Researcher: The target is a proteinase inhibitor I42 chagasin domain-containing protein from Cloacibacillus: MYRFIVALCALTLLFSAGRAQAERRHAMVMPFPVTEATDIRYLEAETFLNDDFEISLAANPSTGYTWIDYDGLPTAISFVSRTYDPPAAAMPGAEGRERLRYHANATGHNHIILKYARPWEGKPAAYAVCCVYVKLPSQL

The starting binder is a nanobody, numbered sequentially like the target: EVQLVESGGGLVQPGRSLTLSCAASGFTYSMIGYGWYRQAPGKQRELVAAIFHEYPIYADSVKGRFTISRDNAKNSIYLQMNSLRPEDTALYYCAAFGLASNVAYWGQGTQVTVSS

Here is the predicted structure of the unmutated complex.
């Protein structure tokens, strides 16, 4: 019994060596839009100042398409990293998840607008709008 | 349950301006945004502009020339189209975005033709 509890606690600390502070993450999932009409998805999310957060979007990078900034990020938000999670192994060529990681630099309401496009062509197949509210961390 | 009625289309010369209007009626409380799409003959329907709360999005081909706006009191959405080009010729559709889908409702369209 107690050995499972210790293992779970150890796993929760993997991202921040020596830091036991609660790491708040909000995984926002935007389904990948259709290929015929331009698709727009909209999400509202909350995060805390100085936290990282992720936007998870359906993608198929074998087509050359990826989620890129529409018109730059607000100064309150900075880009951290991009990773791709492939789909379940049963469906080669199917869509996976593109995870875009950001850092919240300042409190307030912000928006992240992404376009699903080939970077060299500029004509997007889809847009994603995420309105992010950055709050002060809880003191309790 | 949302009805969208477009107006303001017509024939104009290149370089001129038009304003499209879209009157929304019915159960609009659950709509998160509105937009304008266009479809030229033989082409796929494409996004022109959309607005979510106060945040507009524009297709690259119209950015700087077109402006989307919304009047919540009139439940109306507008597309100001400046510096029109022949390639802007299309049937323009108003669209309403619902929480569960990209576009929940379409209007019937208004024709814009840019020709000398």
């Amino acid at each position: 019994m107690y050995r499972f509890i210790v293992a779970l606690c150890a796993l929760t600390l993997l991202f921040s060596a020596g830091r036991a502070q609660a790491e708040r993450r909000h995984a926002m999932v935007m389904p990948f839009p259709v290929t015929e009409a331009t698709d727009i998805r909209y999400l509202e999310a909350e995060t805390f100042l100085n936290d990282d957060f992720e936007i998870s979007l359906a993608a198929n990078p074998s087509t050359g398409y990826t989620w890129i900034d529409y018109d730059g990020l607000p100064t309150a938000i900075s880009f951290v990293s991009r990773t791709y999670d492939p789909p379940a192994a049963a469906m080669p060529g199917a869509e996976g998840r593109e995870r875009l990681r950001y850092h919240a630099n300042a409190t307030g309401h912000n928006h992240i607008i992404l376009k699903y496009a080939r970077p060299w062509e500029g004509k997007p197949a889809a847009y994603a709008v995420c309105c992010v509210y950055v709050k002060l961390p809880s003191q309790l | 349950e949302v009805q969208l009625v477009e107006s303001g289309g017509g024939l104009v010369q290149p370089g001129r301006s038009l304003t499209l209007s879209c009157a929304a009626s019915g159960f609009t409380y659950s709509m998160i945004g509105y937009g304008w799409y266009r479809q030229a003959p033989g082409k796929q329907r494409e996004l022109v502009a959309a607005i979510f709360h106060e945040y507009p999005i524009y297709a690259d081909s119209v950015k700087g020339r077109f402006t989307i706006s919304r009047d919540n009191a009139k439940n109306s959405i507008y597309l100001q189209m400046n510096s029109l080009r022949p390639e802007d010729t299309a049937l323009y559709y108003c669209a309403a975005f619902g929480l569960a889908s990209n576009v929940a409702y379409w209007g019937q369209g208004t024709q814009v033709t840019v020709s000398s």

Modeller: Every structure and effect here is computed by prediction rather than measured.

Researcher: How would binding shift if the binder took on N102R?

Modeller: It is predicted to stay about the same, so the start remains our baseline. Asn102 in CDR3 hydrogen-bonds to target Arg41. Arginine instead puts a like charge beside that residue, at no apparent cost.

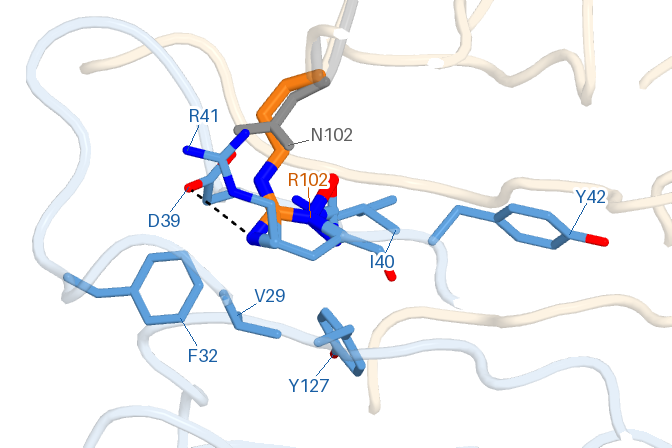
N102R near target Asp39 and Arg41, with the old binder overlaid on the new pose, the old side chain gray, the new orange and target residues blue. Only one of the repeated predictions is pictured each time, with dashes for its possible hydrogen bonds; the description keeps to bonds found in a majority of the models.

Researcher: Does the F52Y mutant bind more tightly than the baseline?

Modeller: No, far less tightly in the prediction. Phe52 in CDR2 rests against target Ile40, Tyr42 and Val129, whereas the mutant cannot be placed reliably. This greasy patch may not accommodate the added hydroxyl.

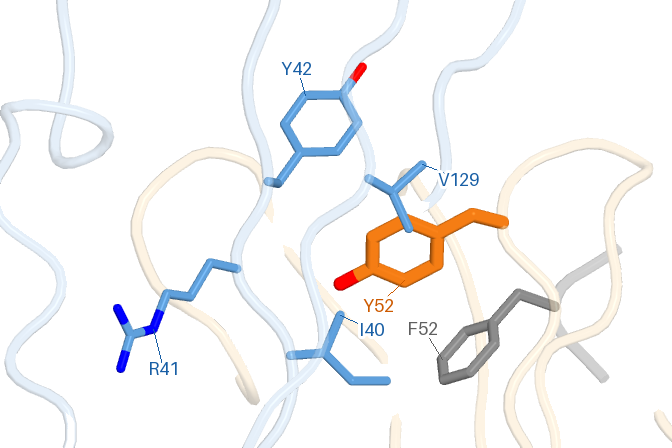
F52Y beside target Ile40, Tyr42 and Val129.

Researcher: Does I57W weaken or strengthen the association?

Modeller: It greatly weakens the modelled association. Ile57 in CDR2 fits against target Tyr70, Ile113 and Tyr127. With tryptophan no dependable pose emerges, perhaps because its rings are too bulky.

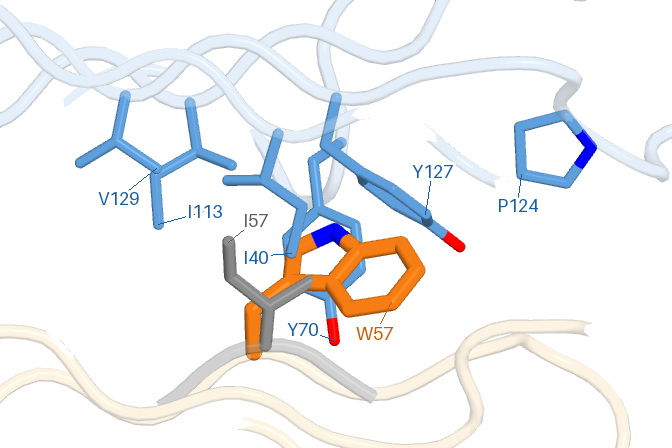
I57W overlaid on the earlier pose, among target Tyr70, Ile113 and Tyr127.

Researcher: Does S101D make the complex less stable?

Modeller: No, it is predicted to become more stable, and S101D joins the baseline. Ser101 in CDR3 grazes target Arg41, and aspartate grazes both Ile40 and Arg41. Its negative charge may complement the arginine. Binder Arg45 also gains a backbone-to-backbone hydrogen bond with target Glu36.

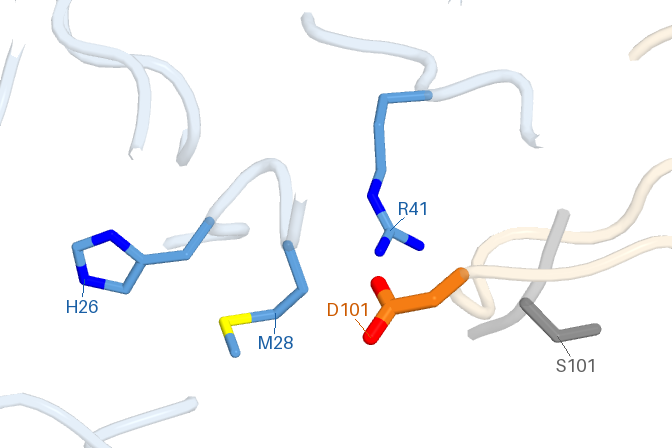
S101D near target His26, Met28 and Arg41, with the old binder overlaid on the new pose.

Researcher: With I32L, does the binder become less sticky toward the target?

Modeller: No, it is expected to be about equally sticky, so Ile32 stays. Either side chain at this CDR1 position leans on target Tyr42. Binder Arg45 loses its backbone bond to target Glu36 without an evident penalty.

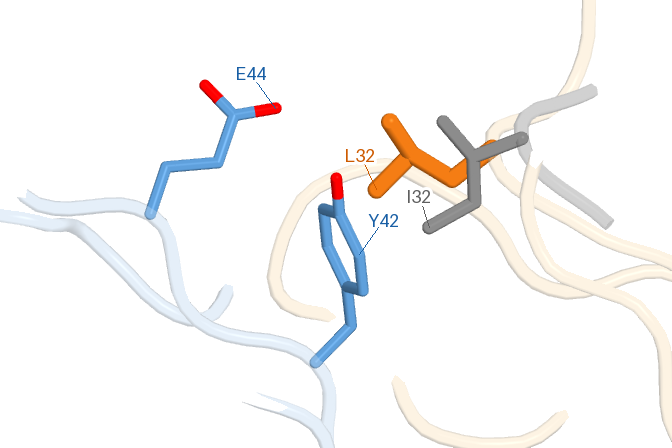
I32L beside target Tyr42 and Glu44.

Researcher: How would binding shift with A50M?

Modeller: Predicted binding weakens sharply. Ala50 in CDR2 only brushes target Ile40, and the methionine mutant has no convincing placement. There may be room only for a small residue.

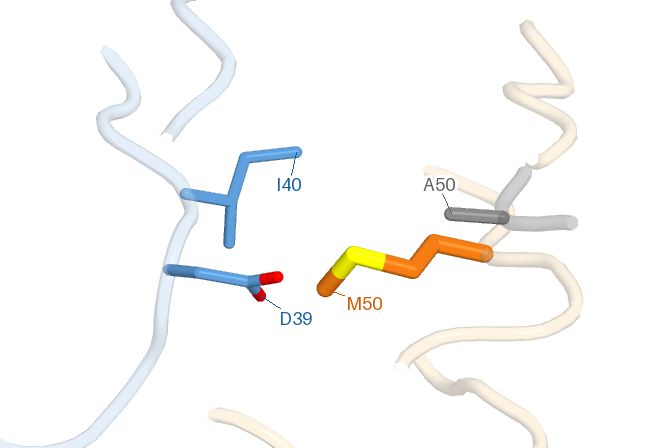
A50M near target Asp39 and Ile40.

Researcher: Does A100T bind more tightly than the baseline?

Modeller: No, about as tightly in the prediction, so alanine stays. Neither residue at this CDR3 position touches the target consistently. Elsewhere, binder Leu99 gains contact with target Tyr42, while binder Ile57 loses contact with target Val129.

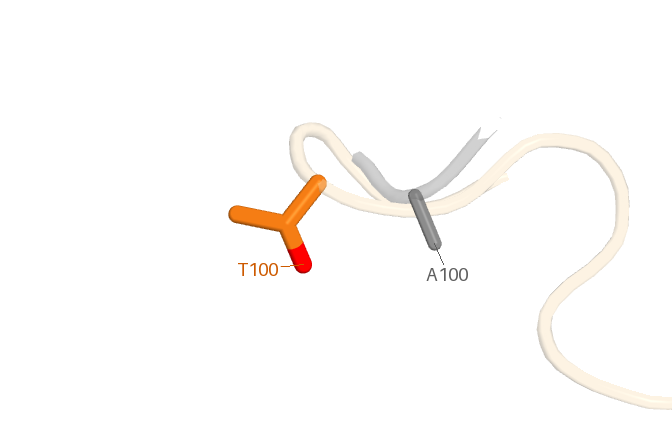
A100T, with no target residue close enough to draw.

Researcher: With S101D now present, does F52Y weaken or strengthen the association?

Modeller: It again greatly weakens the computed association. Phenylalanine's fit against target Ile40, Tyr42 and Val129 gives way to an uncertain pose, so the hydroxyl seems unwelcome in both backgrounds.

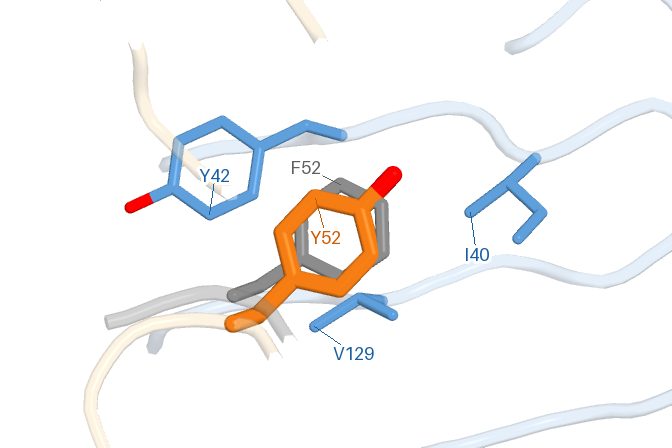
F52Y with target Ile40, Tyr42 and Val129.

Researcher: Does L99F make the complex less stable?

Modeller: No, predicted stability is about the same, and leucine stays. Leu99 in CDR3 has no persistent target contact in this baseline, while phenylalanine reaches target Tyr42. An extra contact need not bring a gain.

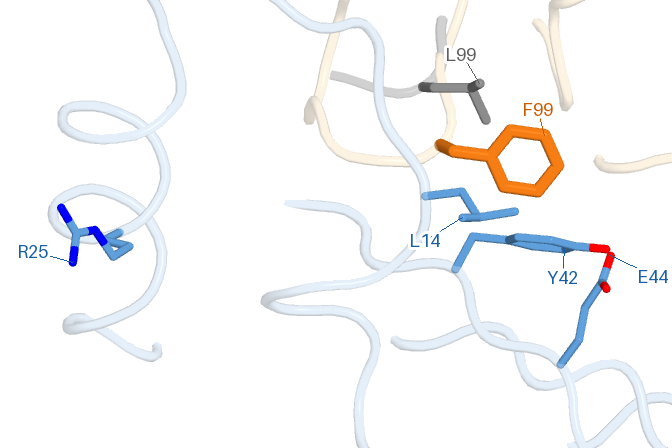
L99F near target Tyr42 and Glu44.

Researcher: Does I57V leave the binder less sticky?

Modeller: Yes, far less sticky, as modelled. Ile57 here touches target Tyr70, Ile113, Tyr127 and Val129, and valine leaves the pose unresolved. Since both smaller and larger replacements fare badly, this site probably demands a close fit.

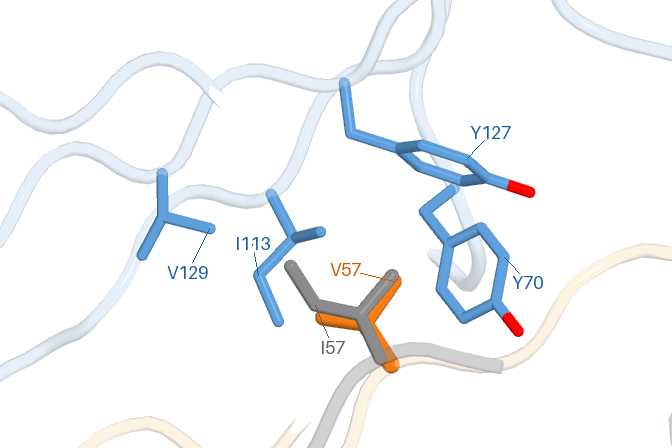
I57V among target Tyr70, Ile113, Tyr127 and Val129.

Researcher: How would binding shift if the binder took on I32W?

Modeller: Predicted binding hardly moves, so isoleucine stays. Tryptophan extends the contact from target Tyr42 to Ile40 and Arg41. However, binder Tyr37, Arg45 and Ile57 lose their packing against target Thr38, Ala37 and Val129, respectively, which may cancel any benefit.

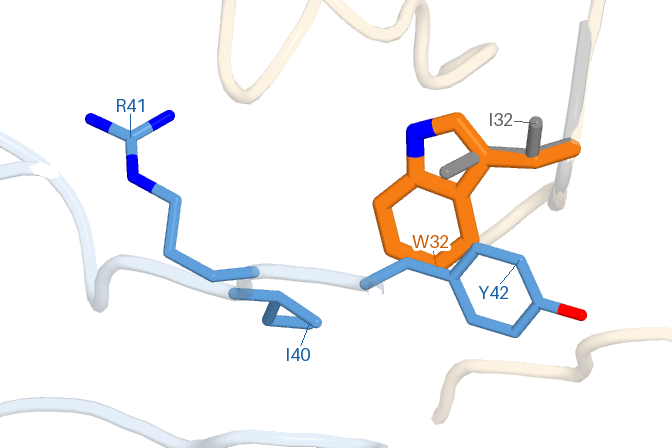
I32W beside target Ile40, Arg41 and Tyr42.

Researcher: Does the N102P mutant bind more tightly than the baseline?

Modeller: Yes, it is predicted to bind more tightly, and N102P is carried forward with S101D. Asn102 by now only skims target Asp39, whereas proline sits against target Arg41. Its ring restricts the backbone and may also steady CDR3.

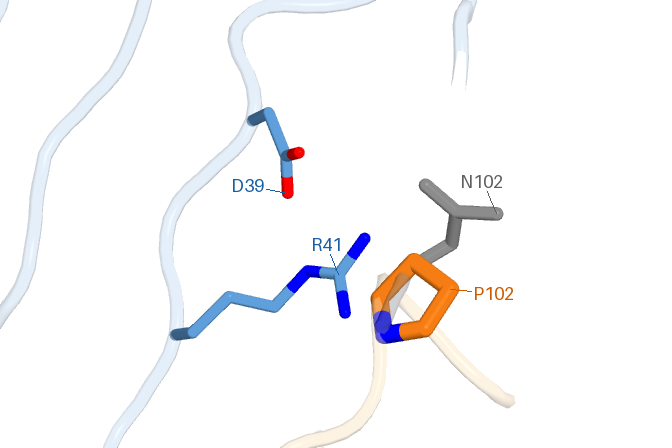
N102P near target Asp39 and Arg41.

Researcher: Does A100F weaken or strengthen the association?

Modeller: It weakens the modelled association. Binder Ala100 now shares a backbone-to-backbone hydrogen bond with target Tyr42. Phenylalanine loses it and merely brushes target Arg41, while binder Leu47 loses contact with target Ile40. Threonine was tolerated in a baseline lacking that bond, so bulk may matter once the loop lies against the target.

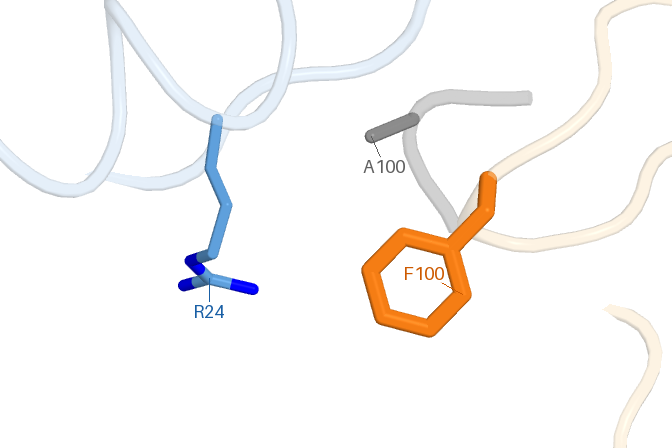
A100F near target Arg24, with the old binder overlaid on the new pose.

Researcher: Does F97I make the complex less stable?

Modeller: No, predicted stability rises, making the baseline F97I+S101D+N102P. Phe97 in CDR3 presses on target Ile40, which isoleucine scarcely reaches. That reduced contact does not explain the gain.

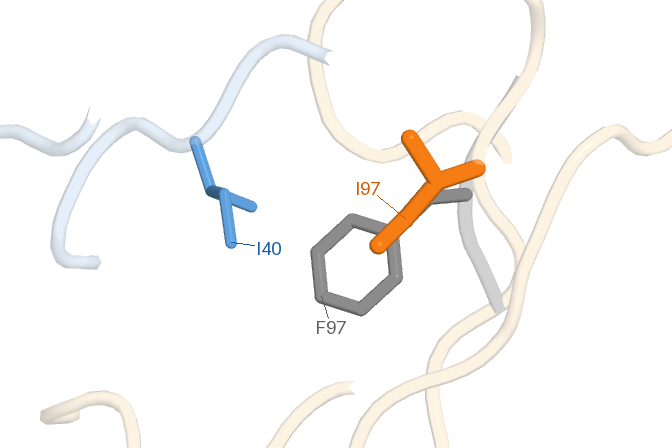
F97I beside target Ile40.

Researcher: With P102R, does the binder become less sticky?

Modeller: Yes, it is expected to be much less sticky. Proline's packing against target Arg41 becomes glancing contact with Asp39 and Arg41, and the pose moves. Binder Tyr37 and Arg45 lose contact with target Ala37, and Arg45 loses its backbone bond to target Thr38. Arginine earlier matched asparagine, so losing proline probably matters more than charge repulsion.

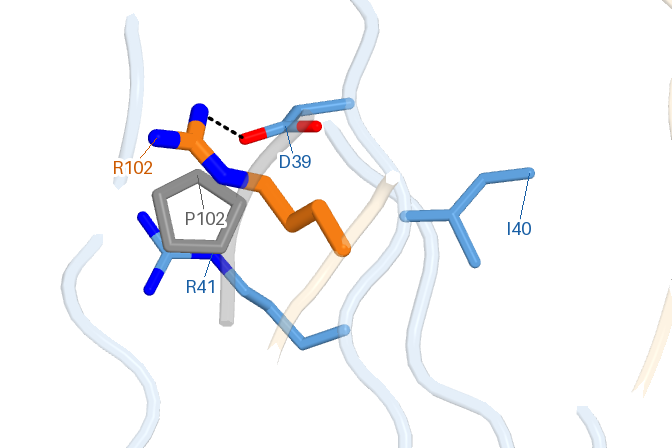
P102R near target Asp39, Ile40 and Arg41.

Researcher: How would binding shift with Y55A?

Modeller: Computed binding weakens greatly. Tyr55 in CDR2 lies against target His111 and Ile113, while alanine reaches only His111. The binder shifts, and its Arg45 and Leu47 lose their hydrogen bonds to target Thr38. A bond gained between binder His53 and target Tyr42 does not compensate.

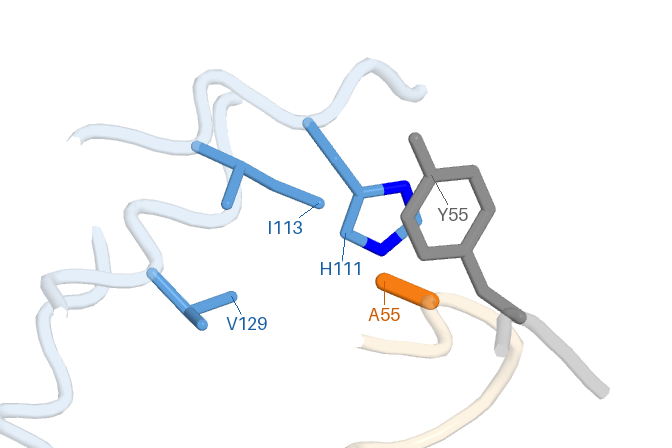
Y55A near target His111, Ile113 and Val129.

Researcher: Does Y55Q weaken or strengthen the association?

Modeller: It greatly weakens the predicted association. Glutamine still reaches target His111 and Ile113, but binder Tyr37 loses its hydrogen bond to the backbone of target Thr38, and binder Tyr37 and Arg45 part from target Ala37. Together with the alanine result, this suggests that tyrosine's broad ring helps seat the binder.

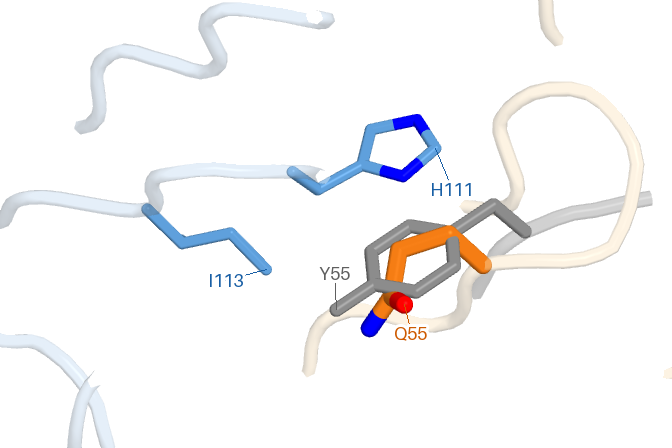
Y55Q beside target His111 and Ile113.

Researcher: Which design is best overall?

Modeller: F97I+S101D+N102P, which has a confidently modelled interface and is predicted to bind far better than the start: EVQLVESGGGLVQPGRSLTLSCAASGFTYSMIGYGWYRQAPGKQRELVAAIFHEYPIYADSVKGRFTISRDNAKNSIYLQMNSLRPEDTALYYCAAIGLADPVAYWGQGTQVTVSS

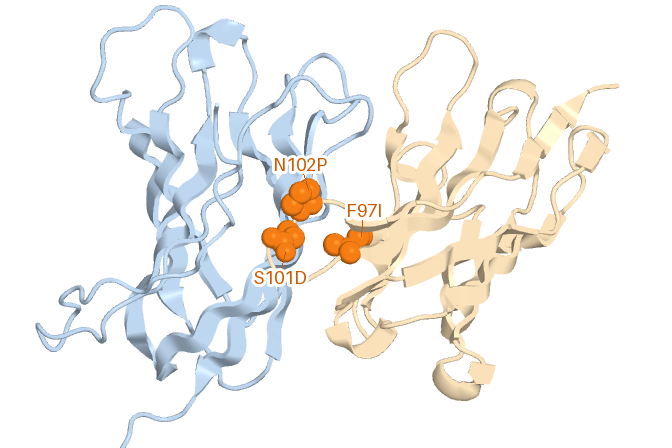
The whole complex, with the target pale blue, the binder pale orange and the F97I+S101D+N102P side chains as orange spheres.

Researcher: What does this target want from a binder?

Modeller: The predictions favor closely fitted hydrophobic and aromatic CDR2 side chains on the target's strands: Phe52 against target Ile40, Tyr42 and Val129, Tyr55 against target His111 and Ile113, and Ile57 against target Ile40, Tyr127 and Val129.

In CDR3 they favor isoleucine at 97, aspartate at 101, proline at 102 against target Arg41, and a small Ala100 whose backbone bonds to target Tyr42. Binder positions 32 and 99 tolerate the other hydrophobic residues tried, without benefit.

The framework adds modelled contacts that no replacement tests. Binder Tyr37, Arg45 and Leu47 hydrogen-bond to target Thr38, while binder Glu46 and Asp60 form salt bridges with target Lys123 and Lys115, respectively.

In the binder, the predictions argue against adding a hydroxyl at 52, removing the ring at 55, resizing 57, putting bulky residues at 50 or 100, and exchanging Pro102 for arginine.